The surface at stake is a mixed one: strands and neighbouring loops that bring proline-rich, greasy ground together with charged side chains of both signs. It belongs to the biotin carboxyl carrier protein of acetyl-CoA carboxylase from a Caldisericota bacterium, which carries the enzyme's biotin cofactor. The binder is a nanobody, a single antibody domain that touches its target mainly through three loops, CDR1 to CDR3. All the structures described here, and every effect on binding, were computed by a structure prediction model; none was measured in a laboratory.

Target sequence: MKENILIKIFDSAYSLMLEENLVELTWESKSERIYIRRKRESSKNLPKIEKIGEKKVEEEEKEEKGRDFVRSPINGFFYRSPSPGAPPFVDVPCEVKKGQTLCIIEAMKVMNEIKAEKDMRILRVLVENGKEVKEGQELFEIE

Starting nanobody: EVQLVESGGGLVQAGGSLRLSCVASGIELDNRWHAWYRQPPGNERDWVATIISDTTYYADSVKGRFTVSRDNAKNTLYLQMNSLEPEDTATYYCWDRREDIWGQGTLVTVSS

A model of the two together, with the target as the first chain:
């Protein structure tokens, strides 16, 4: 069984689904079958209401598995430290307190400190230092 | 035409103090990301301190001893270095993130 190759196939297929805005994809070989279905995003101006409150049971997949995130409030470039060569603001996994700086997002040559909104535990960092991020992009997985 | 010029280095005995200056020209220092780095003889350049707008950050090795500040009227960054140790001997550089430029450096020698 080649789990490593299946993981690679999944990653490639999901990336393709996002690029082509596909909601469903099936890949099949003689011994394995991968079926991927993703939730369609309704539009760029996603209506805030109906998808969250009414769609389905909310307790199964909500926040049980550390599925909460710190997200970028703006488009920009992600930095884990106050300067090149400096240690990162947070050395994950770690506990942080409300107000503690987590990272910096540089937008239009203006630096924006992203601070913890509450006491939380940072499980992992989801973006490489210096990489571009989009508004709403997940930066840290938290619990 | 953007330039950063450091000054204030020199020879000082352990336990002494120095204040380094970094005069900027061609840019305004207001609300910018600036840092001090140092290069010990024969070693790589190490981060010392950063100022982003009004927030300051320091390397653990200098925390409590060094203070970075800014005088916008003089367009100058300062690094106040107290309780100097021989390990602080290095050429000190200031850096501007936005223009990605360095000064020429100022040598600090701390004798034991």
């Amino acid at each position: 069984m080649k789990e490593n190759i299946l993981i690679k196939i999944f990653d490639s297929a999901y990336s393709l689904m996002l690029e082509e805005n596909l909601v469903e994809l099936t890949w099949e070989s003689k011994s394995e079958r991968i079926y991927i279905r993703r939730k369609r995003e309704s539009s760029k101006n996603l209506p805030k209401i109906e998808k969250i409150g009414e769609k389905k049971v909310e307790e199964e997949e909500k926040e049980e598995k550390g599925r909460d995130f710190v997200r970028s409030p703006i488009n920009g470039f992600f930095y884990r430290s106050p300067s090149p060569g400096a240690p990162p603001f947070v050395d994950v996994p770690c506990e942080v307190k409300k107000g503690q700086t987590l990272c910096i997002i540089e937008a239009m040559k203006v630096m924006n400190e992203i601070k913890a909104e509450k006491d939380m535990r940072i499980l992992r960092v989801l973006v490489e230092n210096g990489k571009e991020v989009k508004e709403g992009q997940e930066l840290f997985e938290i619990e | 035409e953007v330039q950063l010029v450091e000054s204030g280095g020199g020879l000082v005995q352990a336990g002494g103090s120095l204040r380094l200056s970094c005069v900027a020209s061609g840019i305004e220092l207001d609300n910018r990301w600036h840092a001090w780095y140092r290069q010990p003889p024969g070693n790589e350049r190490d981060w010392v301190a950063t100022i982003i707008s009004d927030t300051t950050y320091y390397a653990d090795s200098v925390k409590g001893r060094f203070t970075v500040s800014r005088d916008n009227a003089k367009n100058t960054l300062y690094l106040q270095m107290n309780s100097l140790e021989p390990e602080d001997t290095a050429t000190y550089y200031c850096w501007d993130r936005r223009e990605d430029i360095w000064g020429q450096g100022t040598l600090v020698t701390v004798s034991s």

Residues are numbered sequentially along each chain, not by an antibody scheme. In the starting model, the binder's Trp33 (CDR1) packed on the target's Tyr79, Pro82, Ile104 and Met111. From CDR2, Thr50 and Tyr57 met Pro82, Ile52 met Met111, and Thr55 met Glu113. From CDR3, Trp95 lay against Pro84, Arg97 reached Tyr79, Met111 and Glu106, and Arg98 lay against Lys109. Two framework residues joined in: Tyr37 hydrogen-bonded to the backbone of Pro84, and Trp47 packed on Pro82, Ser83, Ala86 and Pro87. This design was the first baseline, and each trial changed one or more binder residues.

Trial 1 combined Thr55Ile + Arg97Val. The pair was predicted to be harmful, and the baseline stayed. Thr55 had hydrogen-bonded to the target's Glu113, while Arg97 had hydrogen-bonded to Tyr79 and formed a salt bridge with Glu106. The model placed neither new side chain with confidence. A likely reason is that Ile and Val are purely hydrophobic and cannot replace those polar contacts, though the two effects cannot be separated.

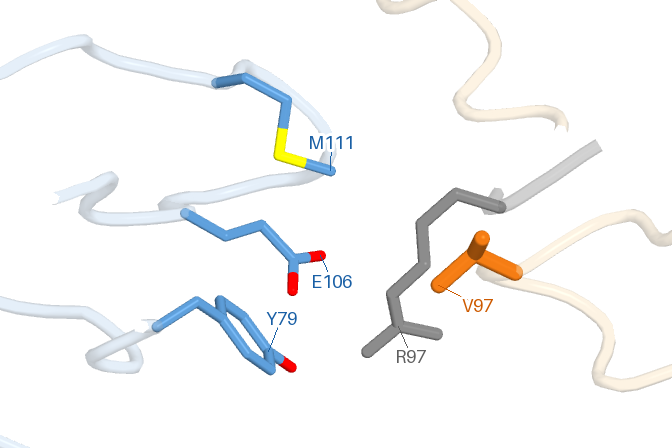
Close-up of Arg97Val, with the old side chain in gray, the new one in orange and the target's Tyr79, Glu106 and Met111 in blue. These views use one predicted model apiece and draw its polar contacts as dashes; a bond that most other predictions lack is treated as absent in the text.

Trial 2 combined Thr55Tyr + Arg98Ser. Together they were predicted to be harmless, with binding about the same, so the baseline was kept. Tyr55 still packed on the target's Glu113 but lost the hydrogen bond that Thr55 had made. Ser98 held no steady contact, where Arg98 had packed on Lys109, and the binder's Trp33 lost Ile104. Contacts were lost without a predicted cost, which the contacts themselves do not explain.

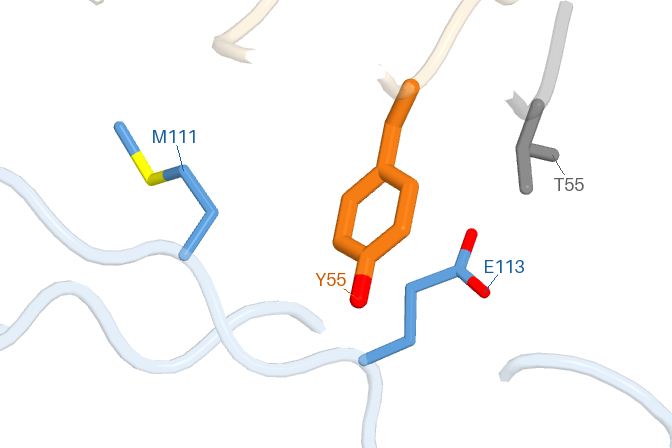
Close-up of Thr55Tyr, with the target's Met111 and Glu113.

Trial 3 made a single substitution in CDR2, Tyr57Val. It was predicted to bind more weakly, and the baseline stood. Tyr57 had packed on the target's Pro82 and Phe89 and hydrogen-bonded to Glu113; Val57 was not placed with confidence. Val has neither an aromatic ring nor a hydroxyl group, so it probably could not do either job.

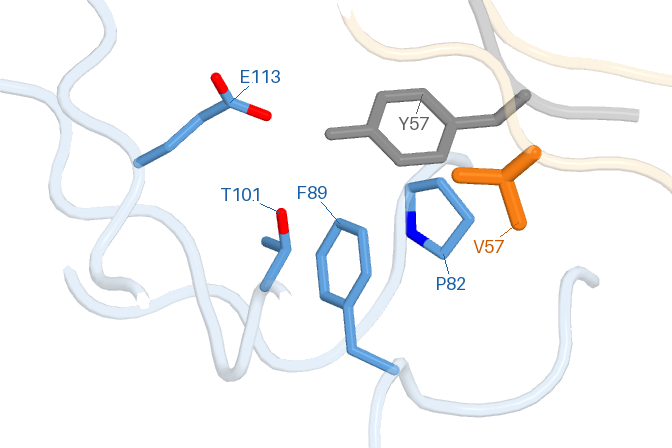
Close-up of Tyr57Val, with the target's Pro82, Phe89, Thr101 and Glu113.

Trial 4 combined Thr55Asp + Arg98Pro. The pair was predicted to bind more tightly and became the new baseline. Asp55 packed on the target's Glu113, an uneasy neighbour of like charge, but also formed a salt bridge with Lys115. Pro98 kept only a marginal contact with Lys109. The attraction between Asp55 and Lys115 may have outweighed the repulsion from Glu113, although this trial alone cannot say which substitution mattered.

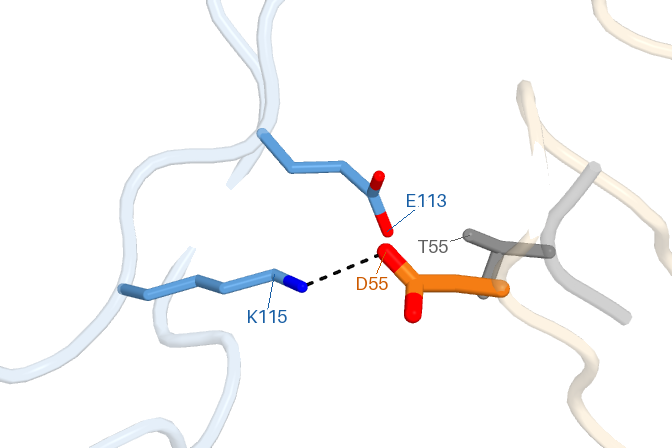
Close-up of Thr55Asp, with the target's Glu113 and Lys115.

Trial 5 combined Trp33Phe + Arg97Met. The prediction was for weaker binding, and neither substitution was kept. Phe33 packed on the target's Pro82, Ser83 and Met111, but lost Tyr79, Ile104 and a hydrogen bond to the backbone of Pro82. Met97 still packed on Tyr79 and Met111 but lost the hydrogen bond to Tyr79. Met is greasy and uncharged, so it could plausibly keep Arg97's packing but not its polar contact. How much Phe33 contributed is unknown.

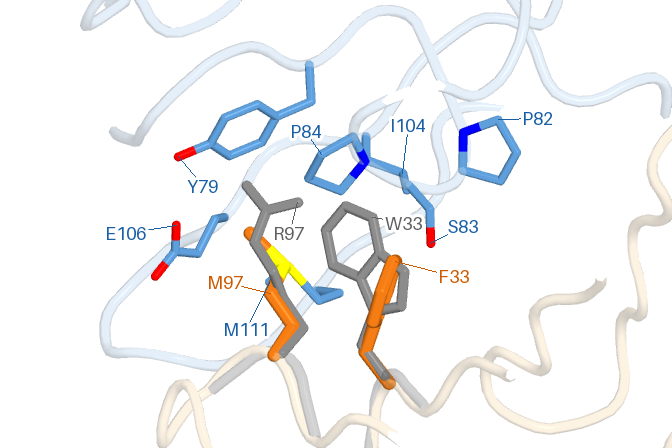
Close-up of Trp33Phe and Arg97Met, with the target's Tyr79, Pro82, Ser83, Pro84, Ile104, Glu106 and Met111.

Trial 6 tested Trp33Ala alone. It was predicted to be helpful, and Ala33 entered the baseline. Ala33 touched only the target's Met111, giving up Trp33's other contacts, and the binder's Arg97 lost its hydrogen bond to Tyr79. In return, the binder's Ile52 now packed on Pro82. Perhaps the much smaller side chain made room for Ile52, but more contact was lost than gained, so this is at best part of the explanation.

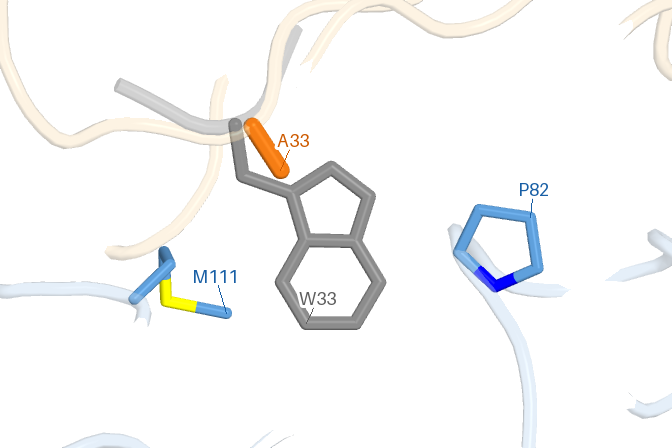
Close-up of Trp33Ala, with the old binder laid onto the new pose and the target's Pro82 and Met111.

Trial 7 tested Asp55Pro. This substitution was predicted to be harmful, so Asp55 stayed in the baseline. Pro55 still packed on the target's Glu113, but the salt bridge with Lys115 was gone, and the binder's Tyr57 lost its hydrogen bond to Glu113. An uncharged Pro cannot pair with Lys115, which probably accounts for some of the loss.

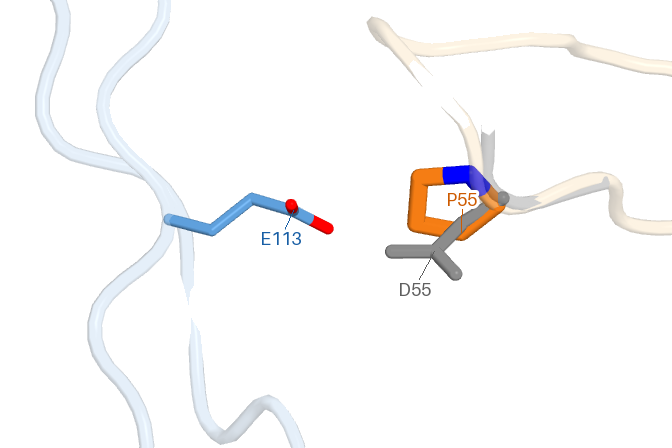
Close-up of Asp55Pro, with the old binder laid onto the new pose and the target's Glu113.

Trial 8 combined Asp55Tyr + Glu99Arg. The pair was predicted to bind much more weakly and was dropped. Tyr55 packed on the target's Lys115 but could not form Asp55's salt bridge. Glu99 had formed a salt bridge with Lys109, whereas Arg99 made no steady contact. Elsewhere in the binder, Ala33 lost Met111, Tyr57 lost its hydrogen bond to Glu113, and Pro98 lost Lys109. Arg99 carries the same charge as Lys109, so repulsion may have contributed; the pair does not show how much.

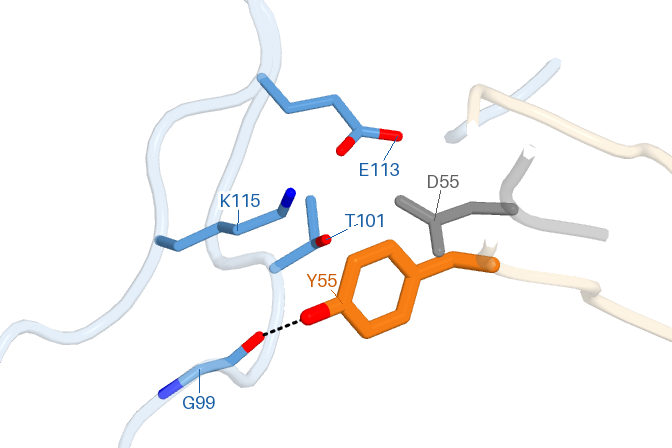
Close-up of Asp55Tyr, with the target's Gly99, Thr101, Glu113 and Lys115.

Trial 9 combined Asp55Tyr + Tyr57Gln + Glu99Tyr. It was predicted to be very harmful, and the baseline again stood. Tyr55 turned to the target's Pro82 and Phe89, the residues Tyr57 had covered. Gln57 packed only on Pro87, without Tyr57's hydrogen bonds to Thr101 and Glu113. Tyr99 packed on Lys109 but formed no salt bridge. Replacing two acidic side chains with neutral ones probably left Lys109 and Lys115 without their charged partners, but the three effects cannot be separated.

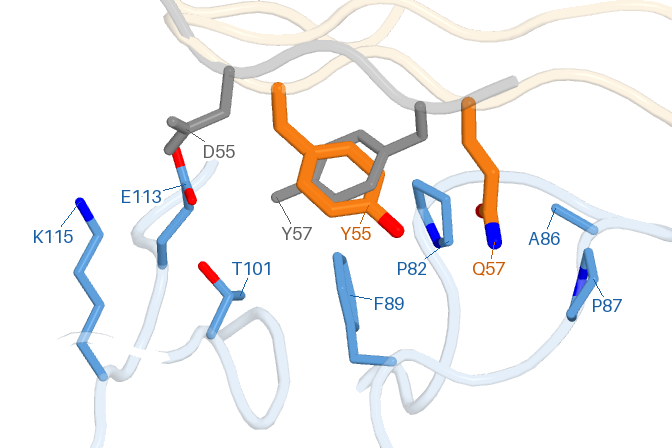
Close-up of Tyr57Gln and Asp55Tyr, with the target's Pro82, Ala86, Pro87, Phe89, Thr101, Glu113 and Lys115.

Trial 10 combined Asp30Glu + Pro98Tyr. Tighter binding was predicted, and both substitutions were carried forward. Residue 30, in CDR1, had no steady contact with the target before or after, and both Pro98 and Tyr98 packed on Lys109. The contacts therefore do not explain the gain or show which substitution brought it.

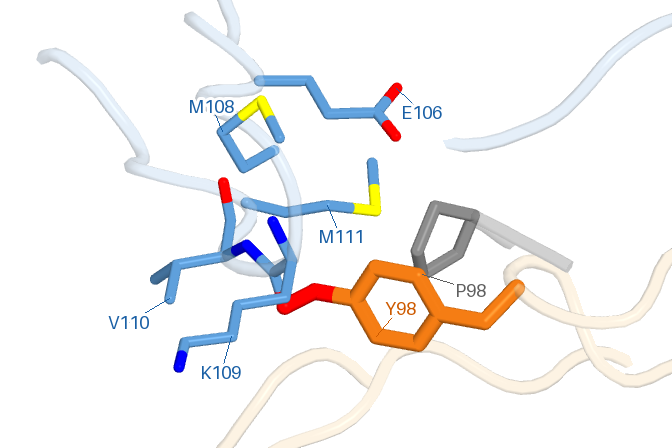
Close-up of Pro98Tyr, with the target's Glu106, Met108, Lys109, Val110 and Met111.

Trial 11 tested Ser53Arg alone. It was predicted to be harmless, neither better nor worse, and the baseline kept Ser53. Ser53 had made no steady contact, while the long, polar Arg53 hydrogen-bonded to the backbone of the target's Met111. Why this extra contact brought no predicted gain is not evident from the model.

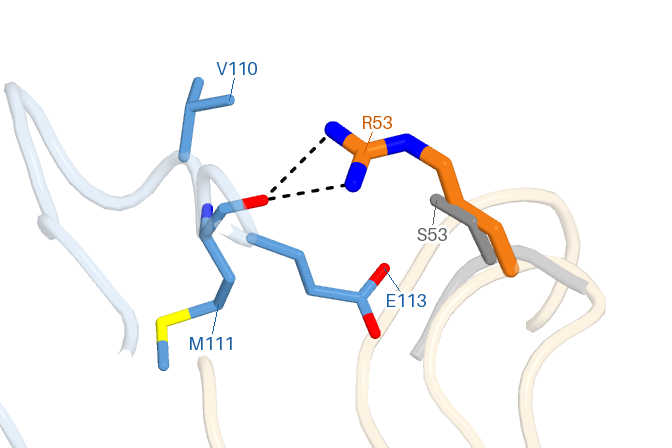
Close-up of Ser53Arg, with the target's Val110, Met111 and Glu113.

Trial 12 combined Ile52Phe + Arg97Tyr. The pair was predicted to bind far more weakly and was rejected. Phe52 kept Ile52's packing on the target's Ile104, Met111 and Glu113 and added Pro82. Tyr97 still packed on Met111 and hydrogen-bonded to Glu106, but the salt bridge was lost. A neutral Tyr cannot replace Arg's charge beside Glu106, which may explain part of the drop; the contacts do not account for its size.

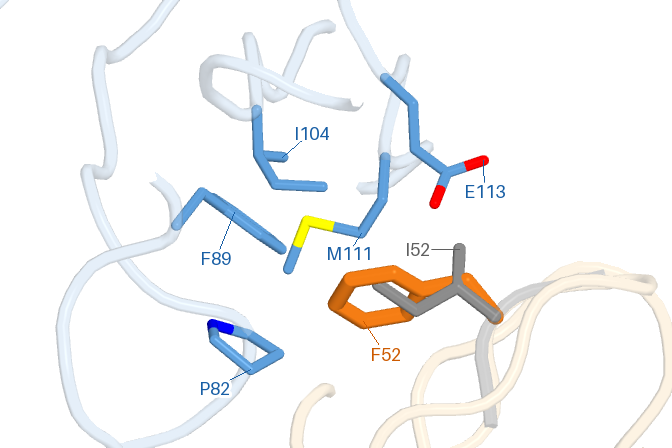
Close-up of Ile52Phe, with the target's Pro82, Phe89, Ile104, Met111 and Glu113.

Trial 13 tested Asp55Thr, restoring the starting residue. It was predicted to be harmful, and Asp55 remained. Thr55 packed on the target's Glu113 and regained its hydrogen bond there, but the salt bridge with Lys115 disappeared. With no other substitution involved, the result suggests that a negative charge near Lys115 is worth more than a hydrogen bond to Glu113.

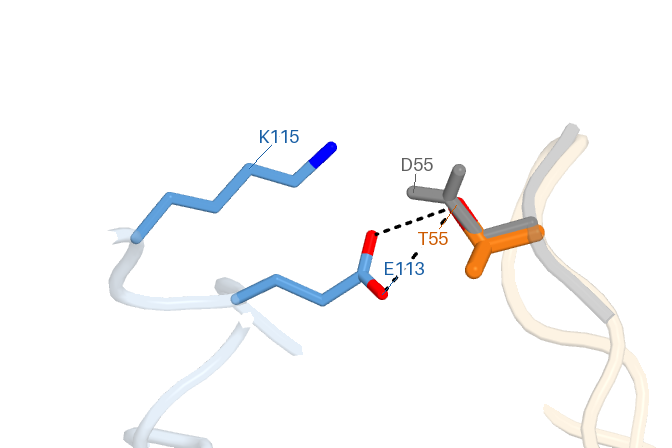
Close-up of Asp55Thr, with the target's Glu113 and Lys115.

Trial 14 tested Tyr98Asn. It was predicted to make no real difference, so the baseline kept Tyr98. Tyr98 had packed on the target's Lys109; the smaller, polar Asn98 instead hydrogen-bonded to that residue's backbone. One modest contact seems to have been exchanged for another.

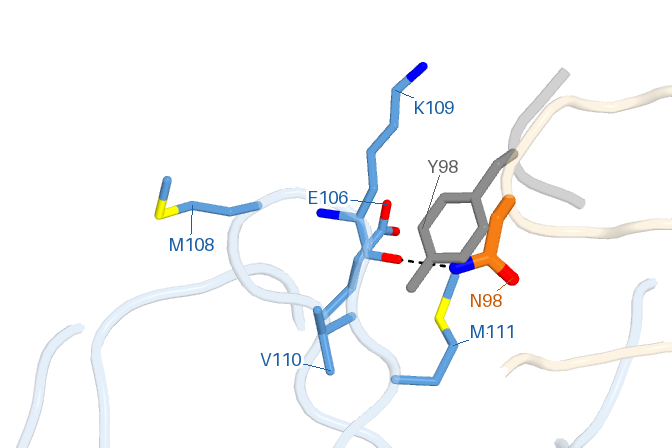
Close-up of Tyr98Asn, with the target's Glu106, Met108, Lys109, Val110 and Met111.

Trial 15 combined His34Val + Ser53Arg + Tyr98Pro. The set was predicted to be helpful and became the new baseline. Residue 34 made no steady contact in either form. Arg53 again hydrogen-bonded to the backbone of the target's Met111, while Pro98 only grazed Lys109. Elsewhere in the binder, Trp47 gained packing on Ser83, and Arg97 gained a hydrogen bond to the backbone of Pro82. The added polar contacts may have helped, but Ser53Arg alone had been neutral, so the gain cannot be assigned to any one substitution.

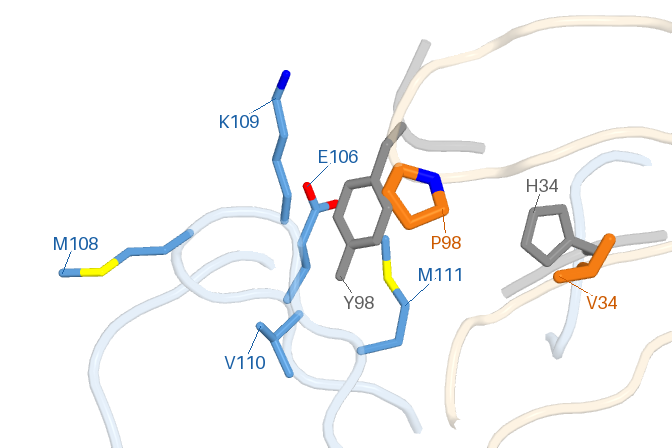
Close-up of Tyr98Pro and His34Val, with the target's Glu106, Met108, Lys109, Val110 and Met111.

Trial 16 combined Ile52Arg + Asp55Ser + Arg97Met. The combination was predicted to be severely harmful and was not adopted. Ile52 had packed on the target's Glu113, Asp55 had bridged to Lys115, and Arg97 had packed on Met111 and hydrogen-bonded to the backbone of Pro82. None of the three replacements was placed with confidence. Losing the charges of Asp55 and Arg97 probably hurt, but the share of each substitution is unknown.

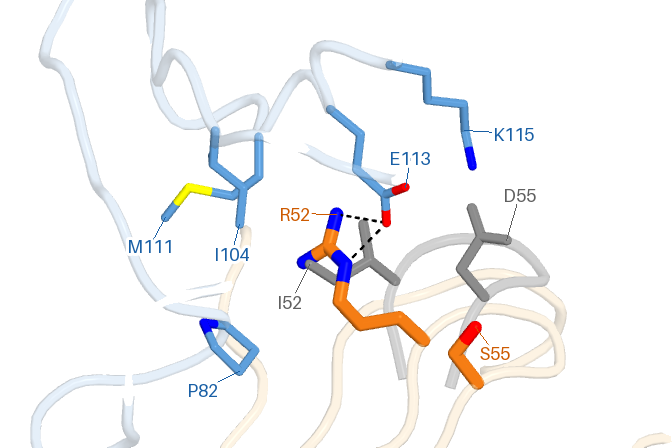
Close-up of Ile52Arg and Asp55Ser, with the target's Pro82, Ile104, Met111, Glu113 and Lys115.

The best design overall was therefore the one from trial 15, predicted to bind far more tightly than the start. It differs by Asp30Glu, Trp33Ala, His34Val, Ser53Arg, Thr55Asp and Arg98Pro.

Final design: EVQLVESGGGLVQAGGSLRLSCVASGIELENRAVAWYRQPPGNERDWVATIIRDDTYYADSVKGRFTVSRDNAKNTLYLQMNSLEPEDTATYYCWDRPEDIWGQGTLVTVSS

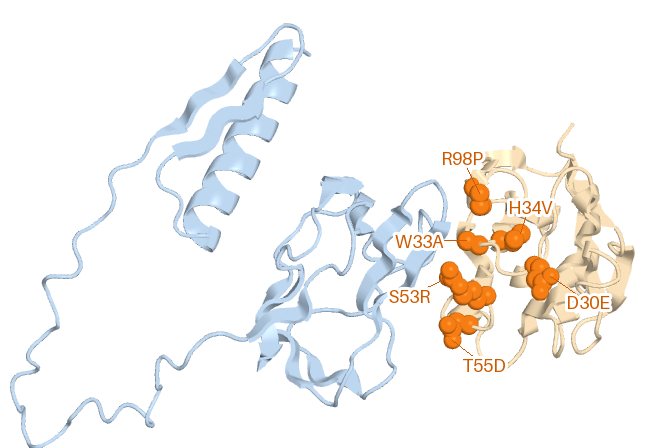
The whole final complex, with the target in pale blue, the binder in pale orange and the side chains that differ from the start as orange spheres.

What this target wants, as far as the predictions show, is a binder that matches its charges while covering its proline-rich loops. The clearest lesson is at position 55, where the predictions favor Asp, within reach of the target's Lys115. Thr and Pro were each predicted to be worse when tested alone, and no neutral residue there improved on a baseline. Position 57 favors Tyr, whose ring covers Pro82 and Phe89 while its hydroxyl group suits polar contact with Glu113; Val alone was predicted to be harmful.

Position 33 favors a small residue: Ala alone was predicted to improve on Trp. Position 97 appears to favor Arg, which combines polar reach with packing on Met111, and position 52 appears to favor Ile. Every replacement at these two positions was predicted to be harmful, but always alongside other substitutions. The same doubt applies to Glu99, whose salt bridge with Lys109 appeared in intermediate models but is not among the final design's listed contacts.

Position 98 is tolerant, since quite different side chains served there. Arg53 offers a contact with the backbone of Met111, but showed no predicted benefit alone. Tyr37, Trp47, Thr50 and Trp95 hold the loop from Pro82 to Pro87 in the final model; they were never varied, so their importance is untested. The predictions advise against giving up the negative charge near Lys115 or the aromatic ring at position 57, and urge caution about removing the positive charge at position 97.